The target was a PaaI family thioesterase from Nocardia, with the sequence: METVDEQQERRRRWFREHWERNVAFNAFAGLVIDQWDDMAVAMRLPYRKELSAHDGIFHGGVVAAVIDTCASGAVMAGHDFVKGSRLTTISLSVQYFSVAPGEDLRAVGTCLRRGRSVHFAEARIYGWESGKLVASGQVAVNIAGERPGLEPITATDSSAGSRFR

The starting binder was a nanobody (VHH), numbered sequentially along its chain: QVQLQESGGGLVQAGDSLRLSCAASGRIFIDRPMGWFRQAPGKEREFVAASVFKAKYADSVKGRFTISRNNAKNTVYLQMNSLKPEDTAVYYCVAASEMPDLRNLRPEDFDYWGQGTQVTVSS

Predicted starting complex, target first:
């Protein structure tokens, strides 16, 4: 019998794998997740010519996509799955500050505010070696309903002394 | 204002290990460097290790020291293995409020410094 906390943790692990391997753009881009918890989501984007606008410089649209997935990932990594599991981006804003020629990118996303169904997060993008701030952005996301293949969190009767954490 | 408190220093024999801890109070951004500098008697402060996107180490400690970071506890750790007498120093925990050039980390890049913890390695 799985506790509510165990169900929540299982979904956090499931979504970490899903973000890295089963979101088609993320897998195509080669995004690597270094941190996935309620404090932050951190990712590395290895440079590849197919993701560039110019040699050594990532396309601005790729940077925006990384902000979207990293910030929405930060909402998901600490999400209370009683509130659902199907995430949709409502809005994305991006500010571009500089380029980091010849560098992989580091993305760091943090959740700013959790609502009933609408949540807000930000992400910052840095040059991997230099630490130069390339861009930042914010997202609003909606989480409602259940993703296909995931069941709702099931509260169990807790009237007896539970041995689970 | 950020306050940094080191712990875990002491007197050990060459070849021993120590683990330093540094707890931060106040606001530290998870995307900023935290790390360690050290100062031996009569010498300038020198870079030891920093945790940012990846661990960075001074050449003199690579392979022997490991830095790690627990952002939930606002804490950085330095595992020091295979200690040598030349590792004897006061070890300072440091943190930066602004992102420095990560390719060349200098003492002036760090706004916050701990009081220091003494590590003494006897032969």
């Amino acid at each position: 019998m799985e506790t509510v906390d165990e169900q929540q943790e299982r979904r956090r692990r499931w979504f970490r794998e899903h973000w890295e391997r089963n979101v088609a753009f993320n897998a195509f881009a080669g995004l690597v997740i270094d941190q996935w918890d309620d404090m932050a989501v951190a990712m590395r984007l290895p440079y590849r010519k197919e993701l560039s606008a110019h040699d050594g410089i990532f396309h601005g649209g790729v940077v925006a996509a990384v902000i979207d997935t990293c910030a929405s990932g930060a909402v998901m990594a600490g999400h209370d799955f009683v509130k659902g599991s199907r995430l949709t981006t409502i809005s994305l804003s991006v500010q571009y500050f500089s380029v980091a020629p010849g560098e992989d990118l580091r993305a760091v996303g943090t959740c700013l505010r959790r609502g009933r169904s609408v949540h807000f997060a930000e992400a910052r993008i840095y040059g991997w070696e230099s630490g130069k701030l390339v861009a930042s952005g914010q997202v609003a996301v909606n989480i409602a309903g259940e993703r296909p293949g995931l069941e709702p969190i099931t509260a169990t009767d807790s009237s007896a002394g539970s041995r689970f954490r | 204002q950020v306050q940094l408190q080191e712990s875990g220093g002491g007197l050990v024999q060459a070849g021993d290990s120590l683990r330093l801890s540094c707890a931060a109070s106040g606001r530290i951004f998870i995307d900023r460097p935290m790390g360690w500098f050290r100062q031996a008697p009569g010498k300038e402060r020198e870079f030891v290790a920093a945790s940012v996107f990846k661990a960075k180490y001074a050449d003199s400690v690579k392979g022997r020291f490991t830095i790690s970071r627990n952002n939930a506890k606002n804490t950085v750790y330095l595992q020091m293995n295979s200690l040598k007498p030349e590792d004897t120093a006061v070890y300072y925990c440091v943190a930066a409020s602004e992102m420095p050039d990560l390719r060349n980390l200098r003492p002036e890049d760090f706004d916050y410094w701990g009081q220091g913890t003494q590590v003494t390695v006897s032969s």

All structures and binding effects described here were predicted by computation, and none was measured.

The first variant, V52I/F53K, was strongly disfavored by the calculation relative to the starting design, which remained the reference. In the binder's CDR2, Phe53 had rested against target Arg106, Tyr126 and Trp128, while Val52 only grazed Arg106. The variant could not be placed reliably on the target. Trading an aromatic ring for a positive charge beside an arginine was a plausible cause, although the two edits were not separated.

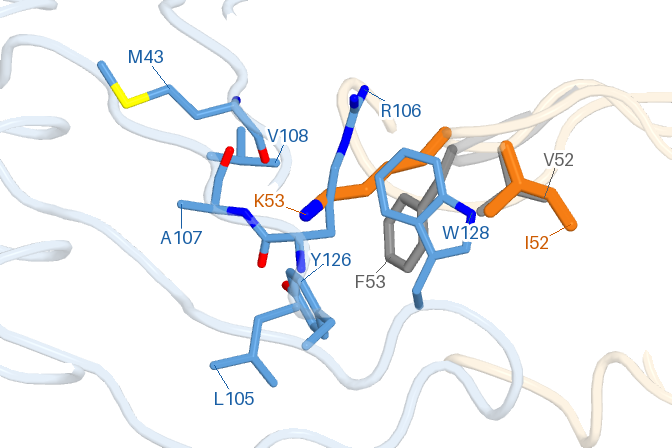
V52I/F53K laid onto the earlier design's pose near target Arg106, Tyr126 and Trp128, with old side chains in gray, new ones in orange and target residues in blue. Only one of the repeated predictions is pictured each time, with dashes for its possible hydrogen bonds; a bond that most other predictions lack is treated as absent in the text.

With M99I, in CDR3, predicted affinity was essentially unchanged, and the edit was not kept. Isoleucine lay against target Tyr126 and Gly131 as methionine had, suggesting that either hydrophobic side chain could serve. Elsewhere, binder Ile30 lost its contact with target Val108, and binder Arg32 its hydrogen bond to Tyr126, at no evident net cost.

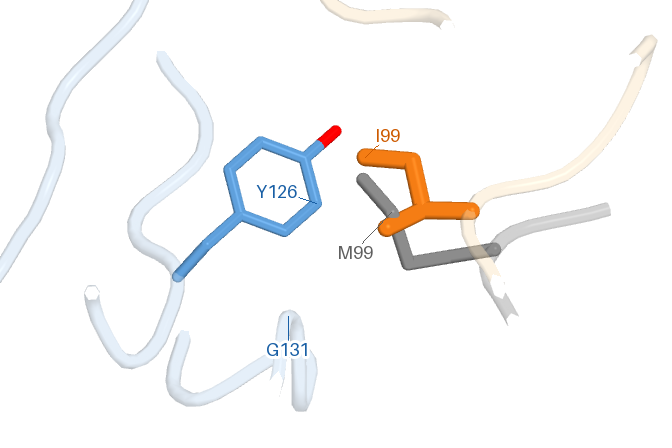
M99I beside target Tyr126 and Gly131.

The CDR3 edit R103T was predicted to boost binding and entered the reference. Binder Arg103 had leaned on target Glu129, whereas the smaller threonine only skirted Glu129 and Ser130. These contacts did not explain the gain.

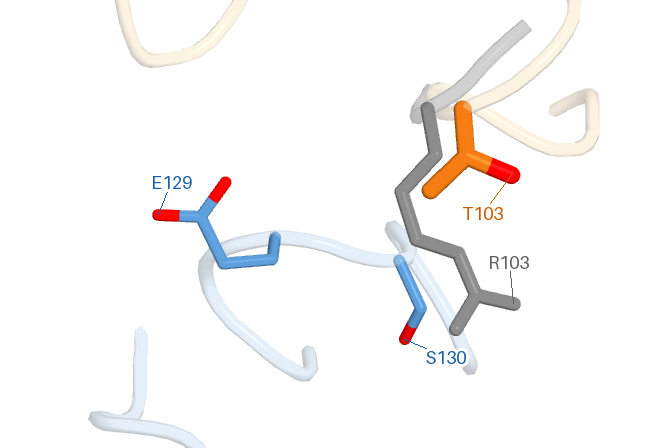
R103T beside target Glu129 and Ser130.

Predicted affinity fell sharply with F53Y. Phenylalanine had fitted against target Arg106, Tyr126 and Trp128, but with tyrosine no dependable binding mode emerged. Since the residues differ by a single hydroxyl, the site may have lacked either room or a hydrogen-bonding partner for a polar group at the tip of the ring.

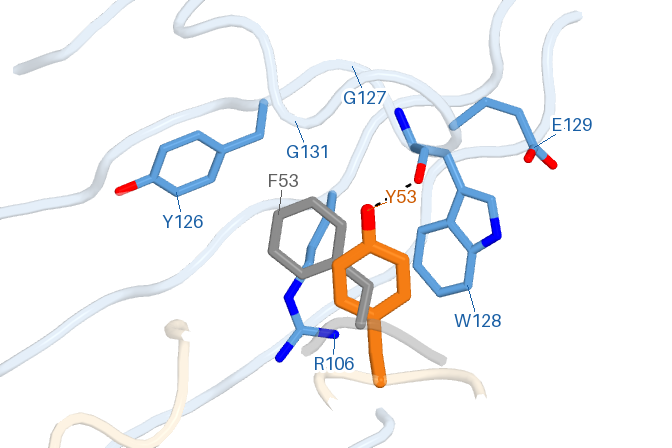
F53Y among target Arg106, Tyr126 and Trp128.

The calculation disfavored I30P, in CDR1, and the reference stood. Binder Ile30 had covered Ala40 and Val108 on the target's strands, which the shorter proline scarcely reached. Reduced hydrophobic contact probably accounted for the loss in this background.

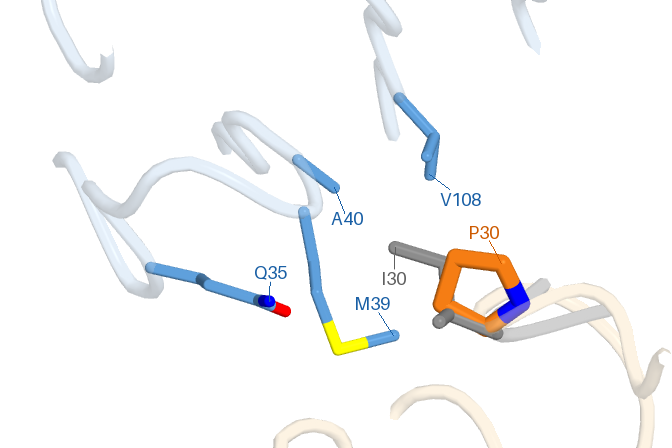
I30P near target Met39, Ala40 and Val108.

F53M/D101N was predicted to diminish binding greatly, and its position on the target was uncertain. In CDR3, binder Asp101 had only brushed target Ser130, so the larger disturbance was probably at position 53. Methionine is hydrophobic but lacks the flat, rigid face that phenylalanine had offered target Tyr126 and Trp128.

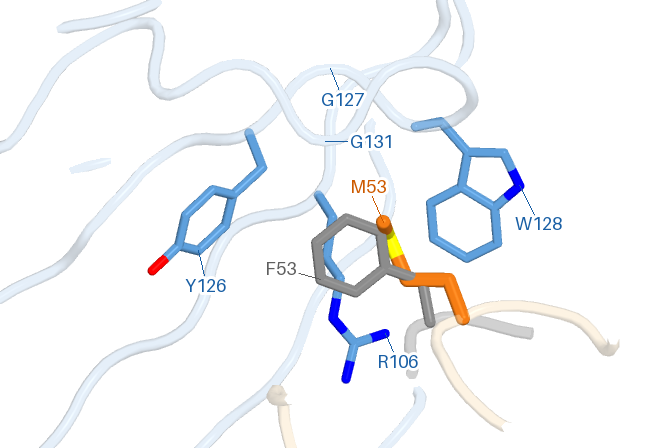
F53M among target Arg106, Tyr126 and Trp128.

For D31Y/F53R, predicted affinity fell steeply. In CDR1, binder Asp31 had contacted target Val108 and Tyr126 and formed a hydrogen bond to the latter, so both edits replaced partners of the same tyrosine. No trustworthy complex was obtained. Added bulk at position 31, repulsion between the new arginine and target Arg106, or both could have been responsible.

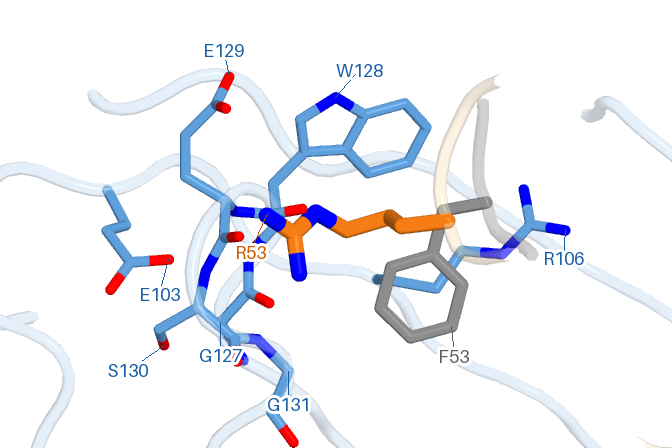
F53R laid onto the earlier design's pose near target Arg106, Trp128 and Glu129.

The variant R32L/F53Y was heavily disfavored by the calculation and had no well-defined placement. Binder Arg32, in CDR1, had sat near target Arg124, and leucine would have removed that pairing of like charges. Any benefit may have been masked by Tyr53, which had already caused a large loss on its own.

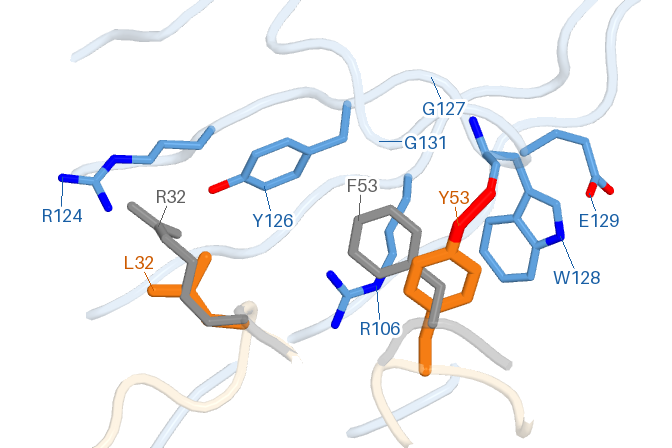
R32L/F53Y with target Arg106, Arg124, Tyr126 and Trp128.

Predicted affinity rose with I30P/K56R, and both edits were carried forward. Binder Pro30 made no lasting contact where isoleucine had met target Ala40 and Val108, and binder Asp31 lost its packing against Tyr126. In CDR2, Lys56 had begun with a salt bridge to target Glu129 but hardly reached it in the current reference. Arg56 instead formed hydrogen bonds to the backbone of Trp128 and Glu129. Because I30P alone had been disfavored against the same reference, the gain pointed to K56R, probably because the guanidinium group is well suited to the exposed carbonyls of a loop.

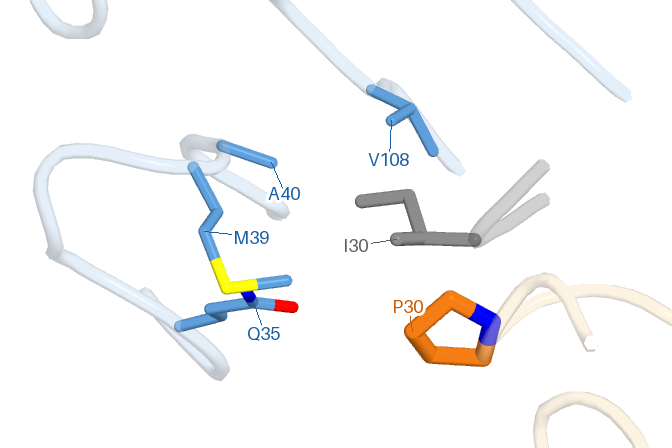
I30P with target Gln35, Met39, Ala40 and Val108.

The calculation strongly disfavored F53W/D101F. Binder Trp53 retained the contacts with target Arg106, Tyr126 and Trp128, reached Gly131 and formed a hydrogen bond to the Trp128 backbone. Binder Lys54 and Arg56 also gained interactions with target Glu129, while Phe101, like the aspartate before it, only grazed Ser130. The contacts therefore did not explain the loss. Strain from the larger ring or an exposed hydrophobic group at position 101 remained possibilities.

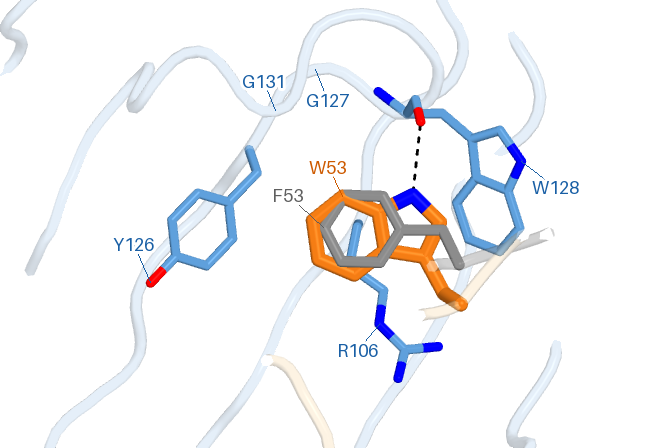
F53W among target Arg106, Tyr126, Trp128 and Gly131.

F53Y/T103N brought a large fall in predicted affinity, with no reliable model of the complex. Binder Thr103 had by now settled against target Ser130, and asparagine may have disturbed that contact. The earlier result for F53Y alone, however, made the tyrosine the likelier cause.

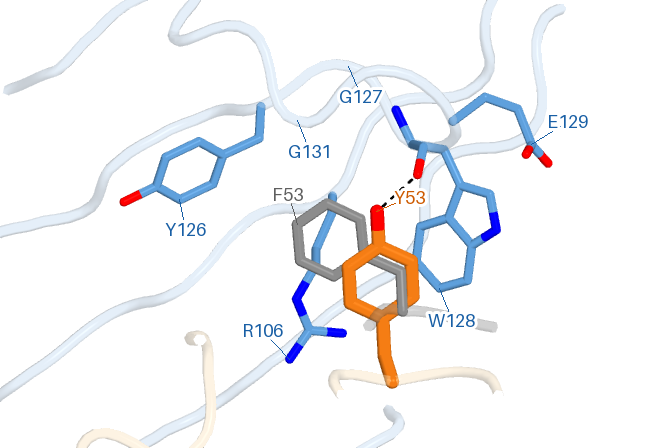
F53Y near target Arg106, Tyr126, Trp128 and Glu129.

The pair K54V/P100L was predicted to diminish binding severely. In CDR2, binder Lys54 had formed a salt bridge with target Glu129, which a short, uncharged valine cannot make. Pro100 lay only lightly against target Ser130 but may have helped to shape CDR3. The variant could not be positioned with confidence, and either edit might have contributed.

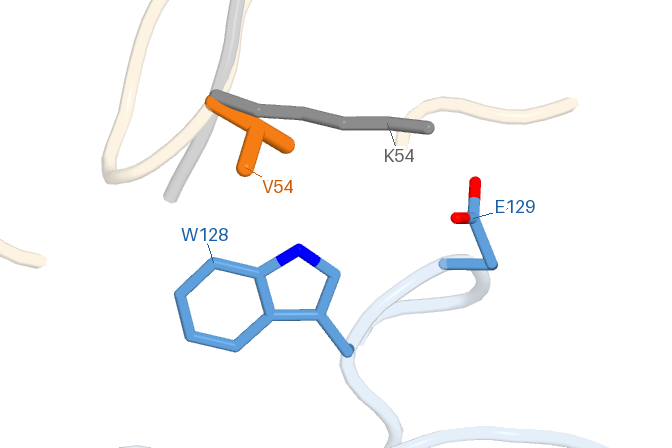
K54V laid onto the earlier design's pose beside target Trp128 and Glu129.

With K54V/D101E, predicted affinity fell far below that of the reference, and the binding mode was again unresolved. D101E preserved the charge of a binder residue that had scarcely met target Ser130. The lost salt bridge to Glu129 was thus the simplest explanation for both Val54 variants, although K54V was never tested alone.

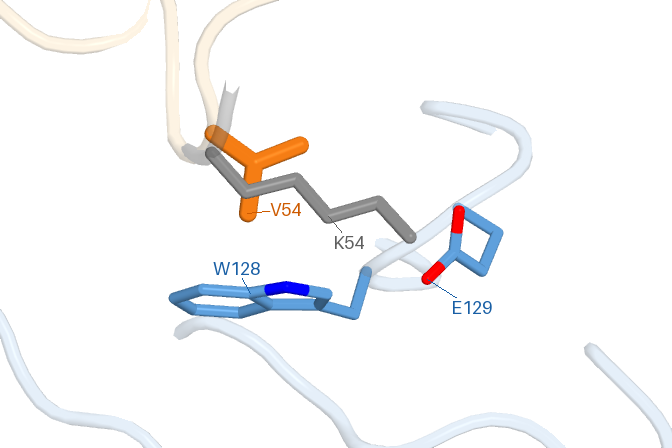
K54V beside target Trp128 and Glu129.

The CDR1 variant F29Y/R32N was favored by the calculation and became the reference. Binder Phe29 had made no persistent contact, whereas Tyr29 lay against target Met39 and Thr110. Asn32 did not engage the target steadily, but it removed the positive charge near target Arg124. Binder Pro30 also came to rest on target Ala40, Ala42 and Val108. Closer seating of the loop and relief of repulsion could both have helped, and their shares were not separable.

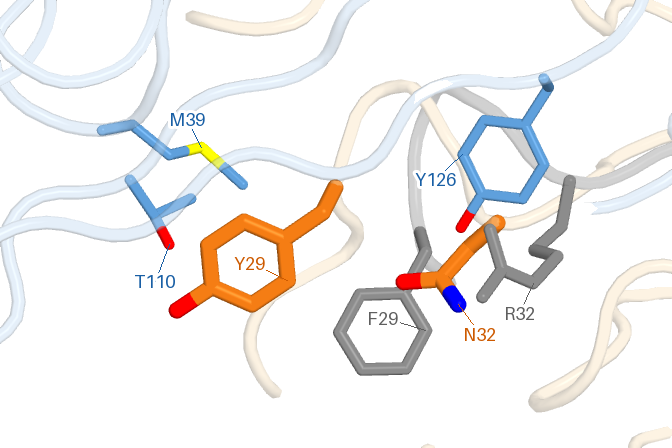
F29Y/R32N with target Met39, Thr110 and Tyr126.

Y29W/P100S was predicted to diminish binding substantially. Binder Trp29 still met target Met39 and Thr110, and Ser100 stayed at the margin of Ser130 and Gly131, as proline had. However, binder Pro30 lost its contact with target Ala42, and framework Asn71 lost a hydrogen bond to target Gln35. The bulkier ring may have displaced its neighbors, or serine may have loosened CDR3.

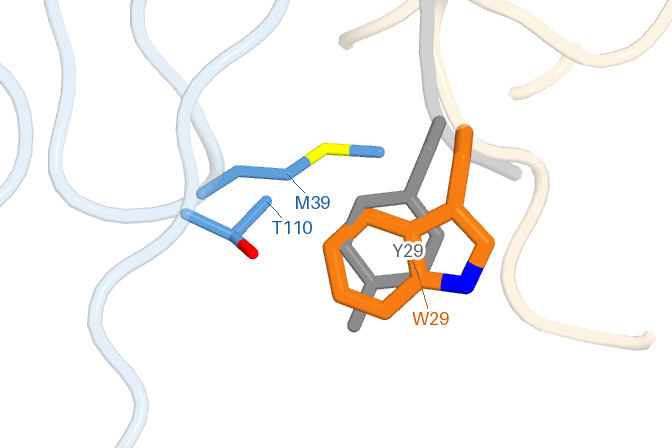
Y29W beside target Met39 and Thr110.

The best design overall carried F29Y/I30P/R32N/K56R/R103T. It was strongly favored over the starting nanobody by the calculation, although its interface was predicted with only moderate confidence. Its sequence was: QVQLQESGGGLVQAGDSLRLSCAASGRIYPDNPMGWFRQAPGKEREFVAASVFKARYADSVKGRFTISRNNAKNTVYLQMNSLKPEDTAVYYCVAASEMPDLTNLRPEDFDYWGQGTQVTVSS

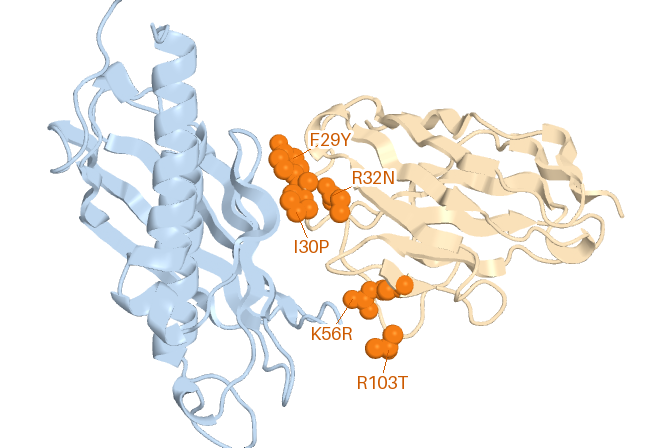
The whole final complex, with the target in pale blue, the binder in pale orange and the side chains that differ from the start as orange spheres.

Taken together, the predictions favored a binder that covered the target's strands and held the adjoining loop from Trp128 to Gly131. On the strands, binder Phe53 met Arg106 and Tyr126 while also reaching Trp128, and binder Asp31 and a hydrophobic residue at position 99, methionine or isoleucine, gave Tyr126 further partners. Binder Tyr29 and Pro30 covered the largely nonpolar patch around target Met39, Ala40 and Val108, with neutral Asn32 replacing the charge near Arg124. Proline was favored only alongside other edits. Along the target loop, the preferred arrangement paired binder Lys54 with Glu129 and used binder Arg56 and the backbone of Leu102 for hydrogen bonds to the target backbone, with threonine rather than arginine at position 103.

The predictions argued most consistently against replacing binder Phe53, since every variant that did so fared far worse, even with a closely related aromatic residue. Variants that removed Lys54 or Pro100, or placed tryptophan at position 29, were also strongly disfavored, although that evidence came only from paired edits. Additional contacts did not by themselves ensure higher predicted affinity.